Substitutions in an antibody Fv directed at peptide-methionine (R)-S-oxide reductase

The target is peptide-methionine (R)-S-oxide reductase, represented by this sequence: MNTKKLTPEQHHILEEKGTEPPFSGTLLHNTKKGTYRCAACGNEIFSSDTKFDSDCGWPSFSDAKKGSIKLSEDNSLGIKRIEVTCTHCGGHLGHLFDDGPKPTGKRYCINSLAMEFKEKK

The starting Fv, numbered sequentially along each chain, is: VH: EVQLVQSGAEVKKPGASVKVSCKASGYTFTDYAIHWVRQAPGQGLEWIGGILPHDGATIYRRKFQGRVTMTADTSTSTVYMELSSLRSEDTAVYYCARNSIAGLDYWGQGTLVTVSS VL: DVQVTQSPSSLSASVGDRVTITCRSSQSLLNTPAARLLSWYLHKPGKAPQLLIYEISRRASGVPDRFSGSGSGTDFTLTISSLQPEDFATYYCMQISKVPYTFGQGTKVEIK

Backbone model:
């Protein structure tokens, strides 16, 4: 079990449902092989195999590890969005859109600050 | 204490290039993007672009695309902005700023670039 | 591109006055993944800009309680509840919800 103290910025994202600015995240252009884990609890959520480049300015994934995330309707802005949270700790990760690549058609638009990357050796 | 310290004022002729440095201290340099903003005399603030020192990735405002180059030297914790093919309208104070989740939270002192014939 | 426009361009006020500055975006920020990334800066001649408010309404570290921000979508407001001598400056809103990042044209707050 990986329990970590969050930086103020990580706390703002994971606990307060913040969003990092577009094109600001350190994982945005990461092309290394490995896994993306919840920064709060270490839960494995995305494989590098599902990461793709998008124009949105945030790390984008076409699929998540089975059972790793919870989806909920987010109406906080007066429009419907689908919030993505970690199933293990409930931390806010980002949002899901339906404009992603085949075969899933999904784009998980995820804050770099919500994740830590573990490189596969 | 987070600090961004810029190189000194420059006077250039039209058609020349200028390279402004921005040295960061007091935080982990590779964790934050550095963005550049300028203010021409009598004008408001204008965003130029930014760089992620972590991987060197850049993004530029379209009007500067092709004339601006940003680089980062992680060994000295320094970002550089080079603007080429200078014109008189490029006369401005140029600022570097750290881009955090709160936005542009720490700014350099500014570098006056004067372009005159 | 998202343009932001401030109103007024300038105003005259006395110490103790309540000051309100508005910022309007050309597109709703609600249509972006980062719907709340609007910030306010204070800028005095000869000094670097200073972050006052981020995420519409959150005060930056060390910013006095008299500064507050509000709004959503296209309409945003900076309020200074009781103007102090050090508050005479030019104020800028900035959206960073979408690249390119854009500033308002500025609002100069002057001594009446």
């Amino acid at each position: 079990m990986n329990t970590k103290k969050l930086t103020p910025e990580q706390h703002h994202i994971l606990e307060e449902k913040g969003t990092e600015p577009p094109f600001s995240g350190t994982l945005l252009h990461n092309t290394k092989k490995g896994t993306y884990r919840c920064a709060a609890c270490g839960n494995e959520i995305f494989s590098s195999d599902t990461k793709f480049d998008s124009d949105c300015g945030w790390p984008s994934f076409s699929d998540a590890k089975k059972g790793s995330i919870k989806l909920s309707e987010d109406n906080s802005l007066g429009i419907k969005r689908i919030e993505v949270t970690c199933t293990h700790c409930g931390g806010h990760l980002g949002h899901l859109f339906d404009d992603g690549p085949k075969p899933t058609g999904k784009r998980y638009c995820i804050n770099s600050l919500a994740m830590e990357f573990k490189e596969k050796k | 204490e987070v600090q961004l310290v810029q190189s000194g004022a420059e006077v250039k002729k039209p058609g020349a290039s200028v390279k402004v440095s921005c040295k960061a201290s007091g935080y982990t340099f590779t964790d934050y993007a550095i963005h550049w903003v300028r203010q021409a005399p009598g004008q408001g603030l204008e965003w130029i672009g930014g760089i992620l020192p972590h991987d060197g990735a850049t993004i530029y405002r379209r009007k500067f695309q092709g004339r601006v180059t940003m680089t980062a030297d992680t060994s000295t914790s320094t970002v550089y902005m080079e603007l080429s093919s200078l014109r008189s309208e490029d006369t401005a104070v140029y600022y570097c700023a750290r881009n955090s989740i709160a936005g542009l939270d720490y700014w350099g002192q500014g570098t006056l670039v004067t372009v005159s014939s | 591109d998202v343009q932001v426009t401030q109103s007024p361009s300038s105003l005259s006020a006395s110490v103790g006055d309540r000051v309100t500055i508005t910022c309007r975006s050309s597109q709703s920020l609600l249509n972006t993944p980062a719907a709340r990334l609007l910030s306010w800066y204070l800028h005095k001649p000869g000094k670097a800009p200073q972050l006052l408010i981020y995420e519409i309404s959150r005060r930056a570290s060390g910013v006095p309680d008299r500064f507050s921000g509000s709004g959503s979508g296209t309409d945003f407001t900076l309020t200074i509840s009781s103007l102090q001598p050090e508050d005479f400056a030019t104020y800028y809103c900035m959206q960073i919800s979408k690249v390119p990042y854009t500033f308002g044209q500025g609002t100069k707050v002057e001594i009446k």

All structures and binding effects described here are computed predictions, and none has been measured.

The heavy-chain A33->T mutant is predicted to enhance affinity greatly and becomes the baseline, the design on which further substitutions are made and judged. Alanine at this CDR-H1 position has no stable contact, whereas threonine rests against target S24, displacing heavy-chain L52 from that role. A small polar side chain plausibly suits the serine while supplying the reach that alanine lacks.

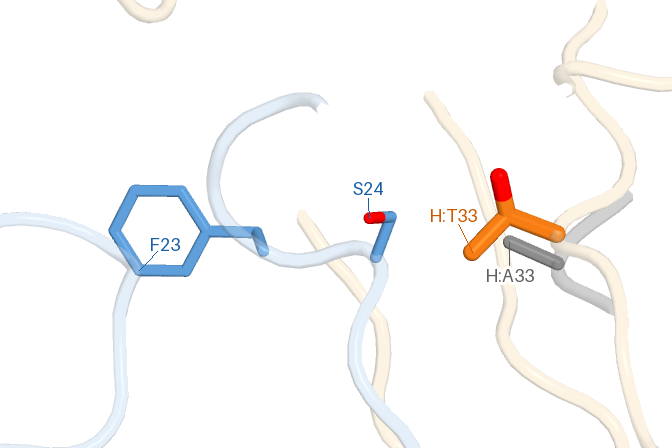
Heavy-chain A33->T beside target F23 and S24, with the old side chain gray, the new one orange and target residues blue. Throughout, dashed lines are the polar contacts of just the one model drawn; some don't hold up in repeat predictions, and the text doesn't count them.

With heavy-chain A102->Y, modelled binding improves, and the substitution is kept. The CDR-H3 alanine makes no lasting contact, and tyrosine only grazes target P8 and E9. The ring may cover the edge of this helix, but such light contact does not fully explain the gain.

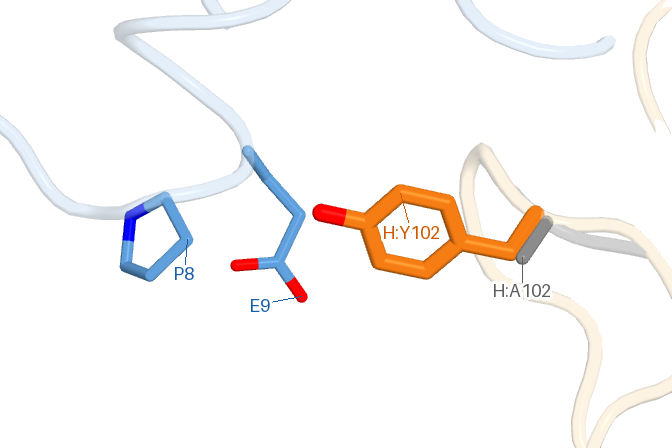
Heavy-chain A102->Y with target P8 and E9.

The predicted effect of light-chain Y101->F is neutral, so the baseline retains tyrosine. Both rings lie against target P22 from CDR-L3, but phenylalanine cannot hydrogen-bond to its backbone. That bond therefore appears to add little, perhaps because water serves as an equally good partner.

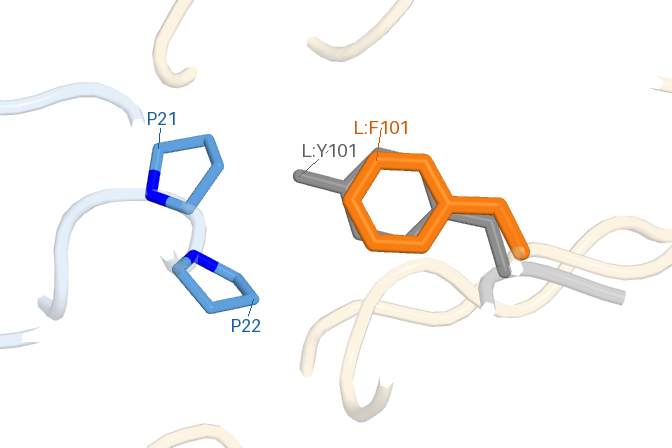
Light-chain Y101->F with target P21 and P22.

For heavy-chain S100->V, the computed change in binding is a decrease, and serine stays. Either CDR-H3 residue only brushes target P21, and heavy-chain L52 gains contact with target T26, so the contacts leave the decline unexplained. Branched, nonpolar valine may be less compatible with the loop's shape.

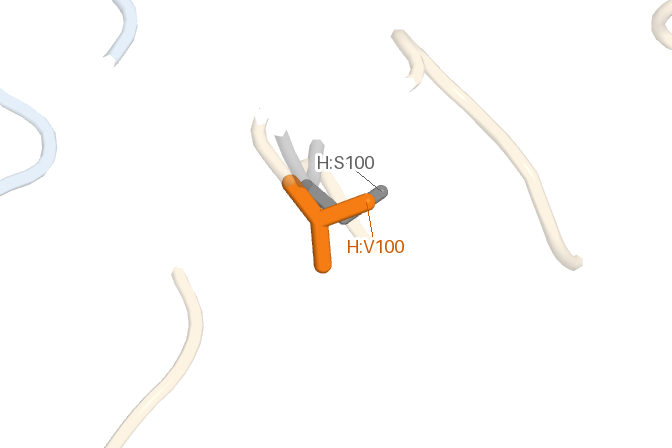
Heavy-chain S100->V, with no target residue near enough to be drawn.

If light-chain A34->Y and L37->N are introduced together, predicted binding is severely impaired, and neither is kept. Within CDR-L1, tyrosine meets the same target residues as alanine, T19 and W58. Asparagine gives up leucine's packing against target P21 and scarcely reaches T19, while light-chain E55 stops packing against target H12. Crowding at position 34 or lost nonpolar contact at 37 could be responsible.

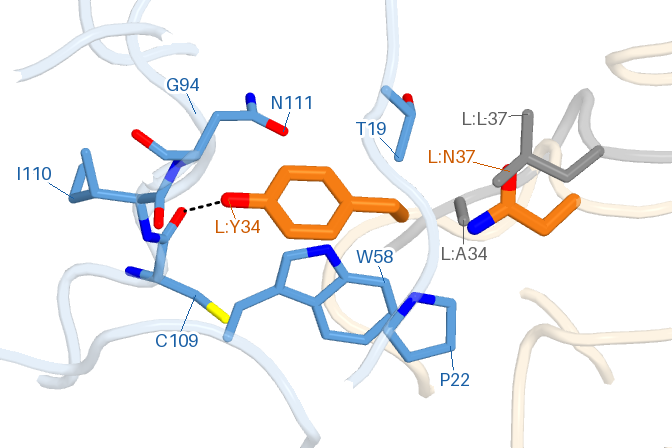
Light-chain A34->Y and L37->N with target residues including T19, P22 and W58.

The mutant combining heavy-chain I101->V with light-chain A35->P is predicted to enhance affinity and becomes the baseline. Valine preserves isoleucine's contacts with target E9, H12 and E20, adds I13, and hydrogen-bonds through its backbone to E9. Proline settles against target L77 and R81, where alanine has no persistent contact, and may also stiffen CDR-L1. Elsewhere, heavy-chain Y102 closes on target E9 and light-chain L37 leaves target P21. Both substitutions add contacts, so neither can take sole credit.

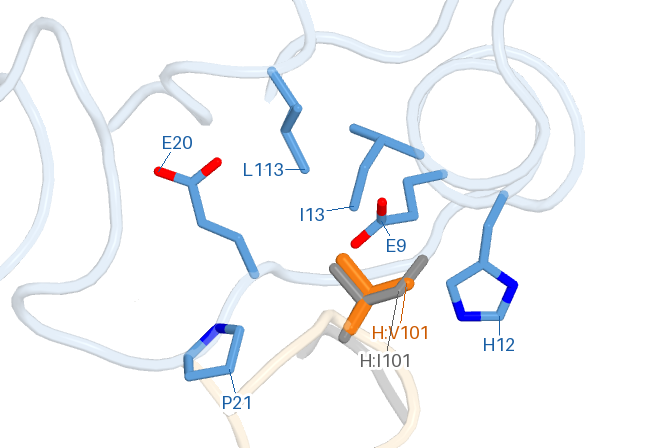
Heavy-chain I101->V with target residues including E9, H12, I13 and E20.

Under light-chain P35->L and R36->L, modelled binding worsens, and the baseline stands. Leucine at 35 keeps target R81 but exchanges L77 for I79, and leucine at 36 loses arginine's contact with L77. Nearby, light-chain N31, T32 and P33 gain contacts with target R107, W58 and T19 respectively, while light-chain L30 releases target L77 and light-chain A34 releases target T19. The loop seems to shift away from target L77 at a cost that its new contacts do not repay.

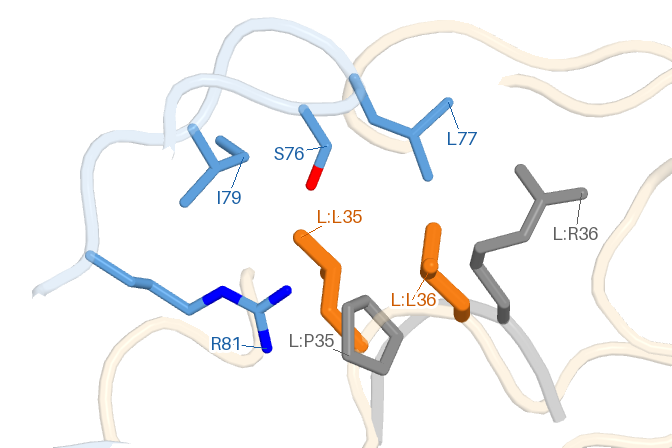
Light-chain P35->L and R36->L with target S76, L77, I79 and R81.

The predicted effect of heavy-chain Y32->E with L52->I is strongly unfavorable, and both are discarded. Tyrosine packs against target E9 and hydrogen-bonds to it, whereas glutamate sets one negative charge beside another. In CDR-H2, leucine's glancing contacts with target S24, G25 and T26 give way to similarly faint ones with F23, G25, L28 and H29, and heavy-chain A57 regains target H29. Charge repulsion is the likelier cause, although it is not tested alone.

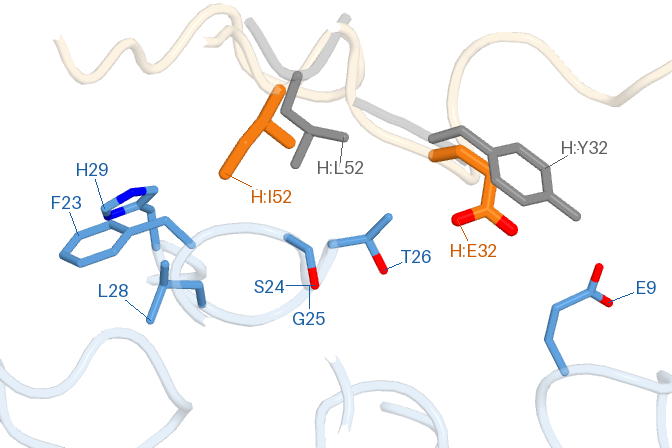
Heavy-chain Y32->E and L52->I with target E9 and loop residues including F23, G25 and H29.

For light-chain K98->Q, there is essentially no computed change in binding, and lysine remains. Both side chains merely skim target P22 from CDR-L3, which suggests that charge matters little here. Light-chain R58 gains a salt bridge to target E16, while light-chain A34 loses contact with target T19.

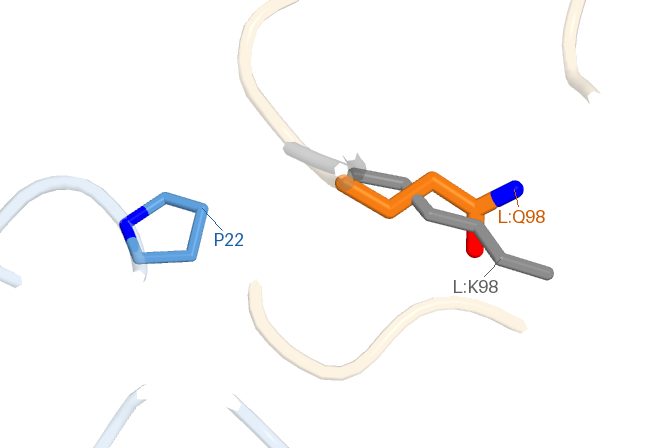
Light-chain K98->Q with target P22.

If heavy-chain V101->W and light-chain S97->F are introduced, a large impairment is predicted, and the pair is rejected. In the baseline, valine sits among target E9, H12, I13 and E20, and serine lightly touches target P22 and W58. The mutant cannot be placed reliably on the target, so its contacts are unknown. One or both aromatic side chains may be too large for the available space.

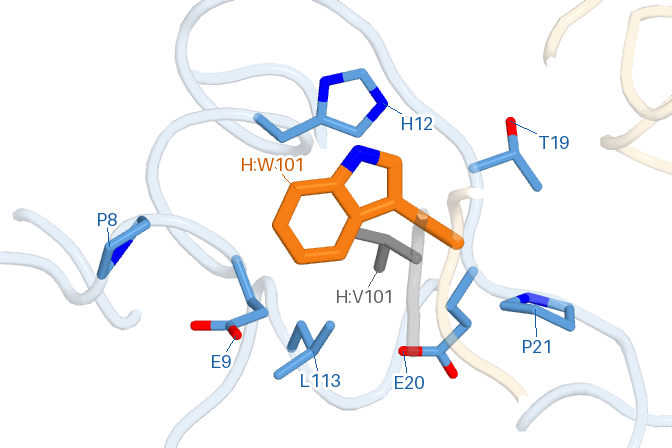
Heavy-chain V101->W with target residues including E9, H12, E20 and P21.

The mutant carrying heavy-chain A57->L and light-chain R58->N is expected to reduce affinity and is set aside. Leucine turns alanine's marginal contact with target H29 into closer packing, but asparagine in CDR-L2 loses arginine's contact with target H12. Arginine's length, and its positive charge near target E16, may be worth more than the added packing.

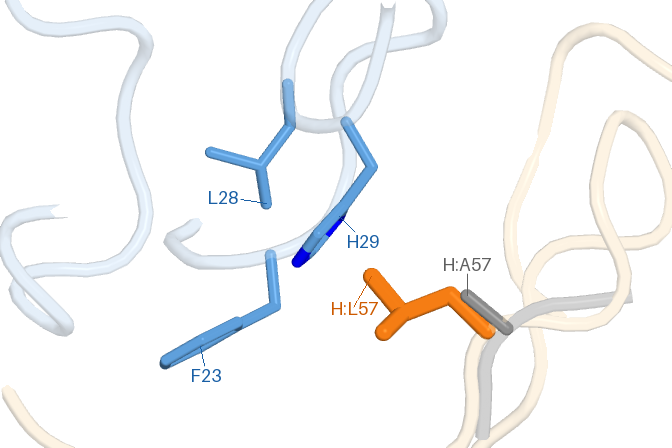
Heavy-chain A57->L with target F23, L28 and H29.

With light-chain A34->V and Y54->A, modelled binding worsens sharply, leaving the baseline unchanged. Valine retains alanine's contacts with target T19 and W58, and truncating the framework tyrosine removes only a slight contact with target H12. The indirect changes are broader. Heavy-chain Y102 moves from target E9 to H12, heavy-chain V101 loses target I13, and heavy-chain D105 brings its negative charge near target E9. Light-chain P35 loses target R81, although light-chain L37 regains target P21. The tyrosine may support CDR-H3, but a penalty for enlarging position 34 is also possible.

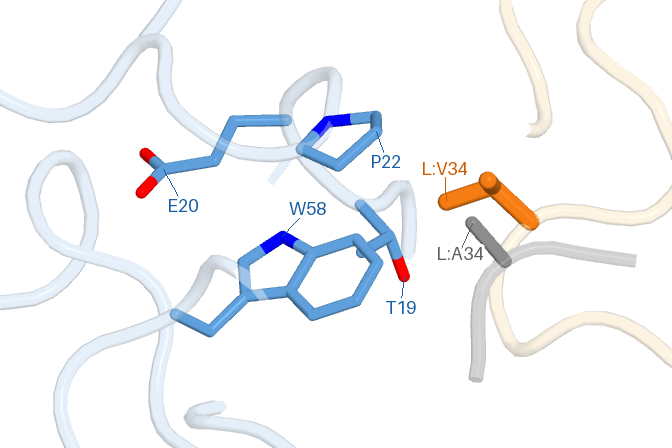
Light-chain A34->V with target T19, E20, P22 and W58.

The predicted effect of light-chain I96->Y is negligible, and isoleucine is retained. Both residues lie against target P21, which apparently accepts either an aliphatic or an aromatic surface from this CDR-L3 position.

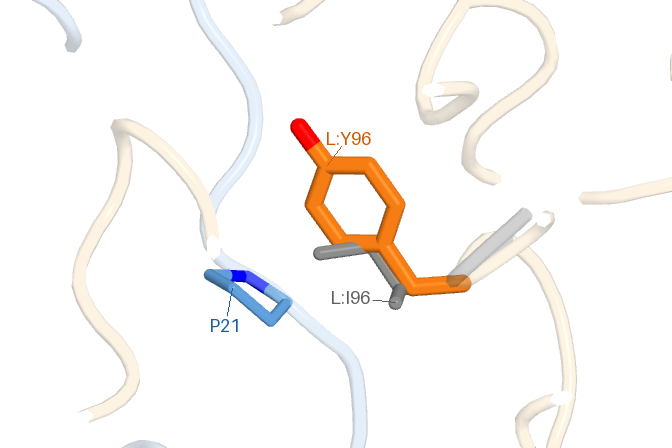
Light-chain I96->Y with target P21.

For heavy-chain Y32->N with N99->L, the computed change in binding is an increase, and both enter the baseline. Asparagine at 32 maintains a hydrogen bond to target E9 without tyrosine's packing. Leucine at 99 contacts target P21 as the former asparagine does, but offers a nonpolar surface that probably suits the proline ring better. Light-chain L37 also returns to target P21, while heavy-chain Y102 loosens from target E9. The separate contributions of the two substitutions are unresolved.

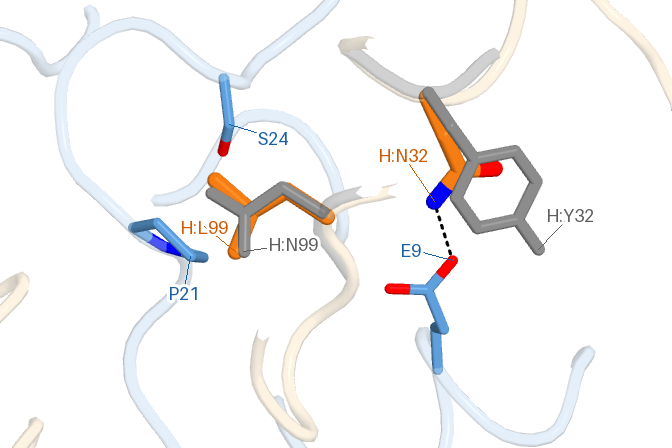
Heavy-chain Y32->N and N99->L with target E9, P21 and S24.

If heavy-chain Y102->R and light-chain P35->F are introduced, predicted binding is impaired, and neither is carried forward. Tyrosine grazes target P8 and E9, whereas arginine grazes only P8 and forms no salt bridge to E9. Phenylalanine keeps proline's contacts with target L77 and R81 and adds S76. Light-chain P33 gains target F97, but light-chain A34 and R36 lose target T19 and L77 respectively. Either the removal of tyrosine or the loss of proline's constraint on the loop could account for the decline.

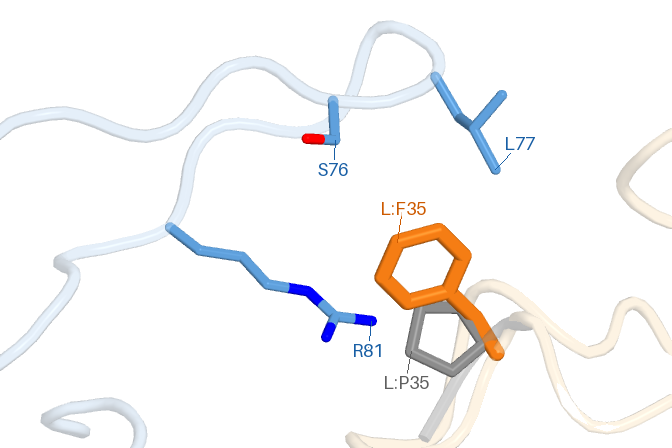
Light-chain P35->F with target S76, L77 and R81.

The best design overall carries heavy-chain Y32->N, A33->T, N99->L, I101->V and A102->Y together with light-chain A35->P. It has a confidently modelled interface and is predicted to bind far better than the starting Fv. Its sequence is: VH: EVQLVQSGAEVKKPGASVKVSCKASGYTFTDNTIHWVRQAPGQGLEWIGGILPHDGATIYRRKFQGRVTMTADTSTSTVYMELSSLRSEDTAVYYCARLSVYGLDYWGQGTLVTVSS VL: DVQVTQSPSSLSASVGDRVTITCRSSQSLLNTPAPRLLSWYLHKPGKAPQLLIYEISRRASGVPDRFSGSGSGTDFTLTISSLQPEDFATYYCMQISKVPYTFGQGTKVEIK

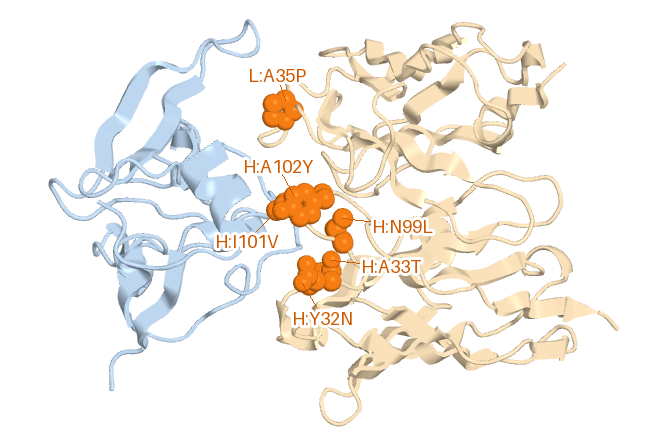
The final complex, with the target pale blue, the binder pale orange and side chains that differ from the start shown as orange spheres.

Around the target helix bearing E9, H12, I13 and E16, the predictions favor a neutral hydrogen-bond donor at heavy-chain 32, a compact hydrophobic residue at heavy-chain 101, and tyrosine over alanine at heavy-chain 102. Light-chain E55 hydrogen-bonds to target H12, and light-chain R58 spans H12 and E16. Along the target loop from P21 to T26, they favor threonine at heavy-chain 33 against S24, the largest gain traceable to one substitution. The cover over target P21 is nonpolar, supplied by heavy-chain L99, light-chain L37 and either isoleucine or tyrosine at light-chain 96. An aromatic ring at light-chain 101 meets target P22, and heavy-chain I59 and light-chain V99 meet target F23. Against target W58, L77 and R81, the preferred light-chain loop keeps L30, P33, a small A34, P35 and R36.

The predictions disfavor valine at heavy-chain 100. On the less certain evidence of paired substitutions, they also argue against negative charge near target E9, added bulk at heavy-chain 101 or light-chain 34, 35 and 97, a polar residue at light-chain 37, and shortening light-chain Y54 or R58.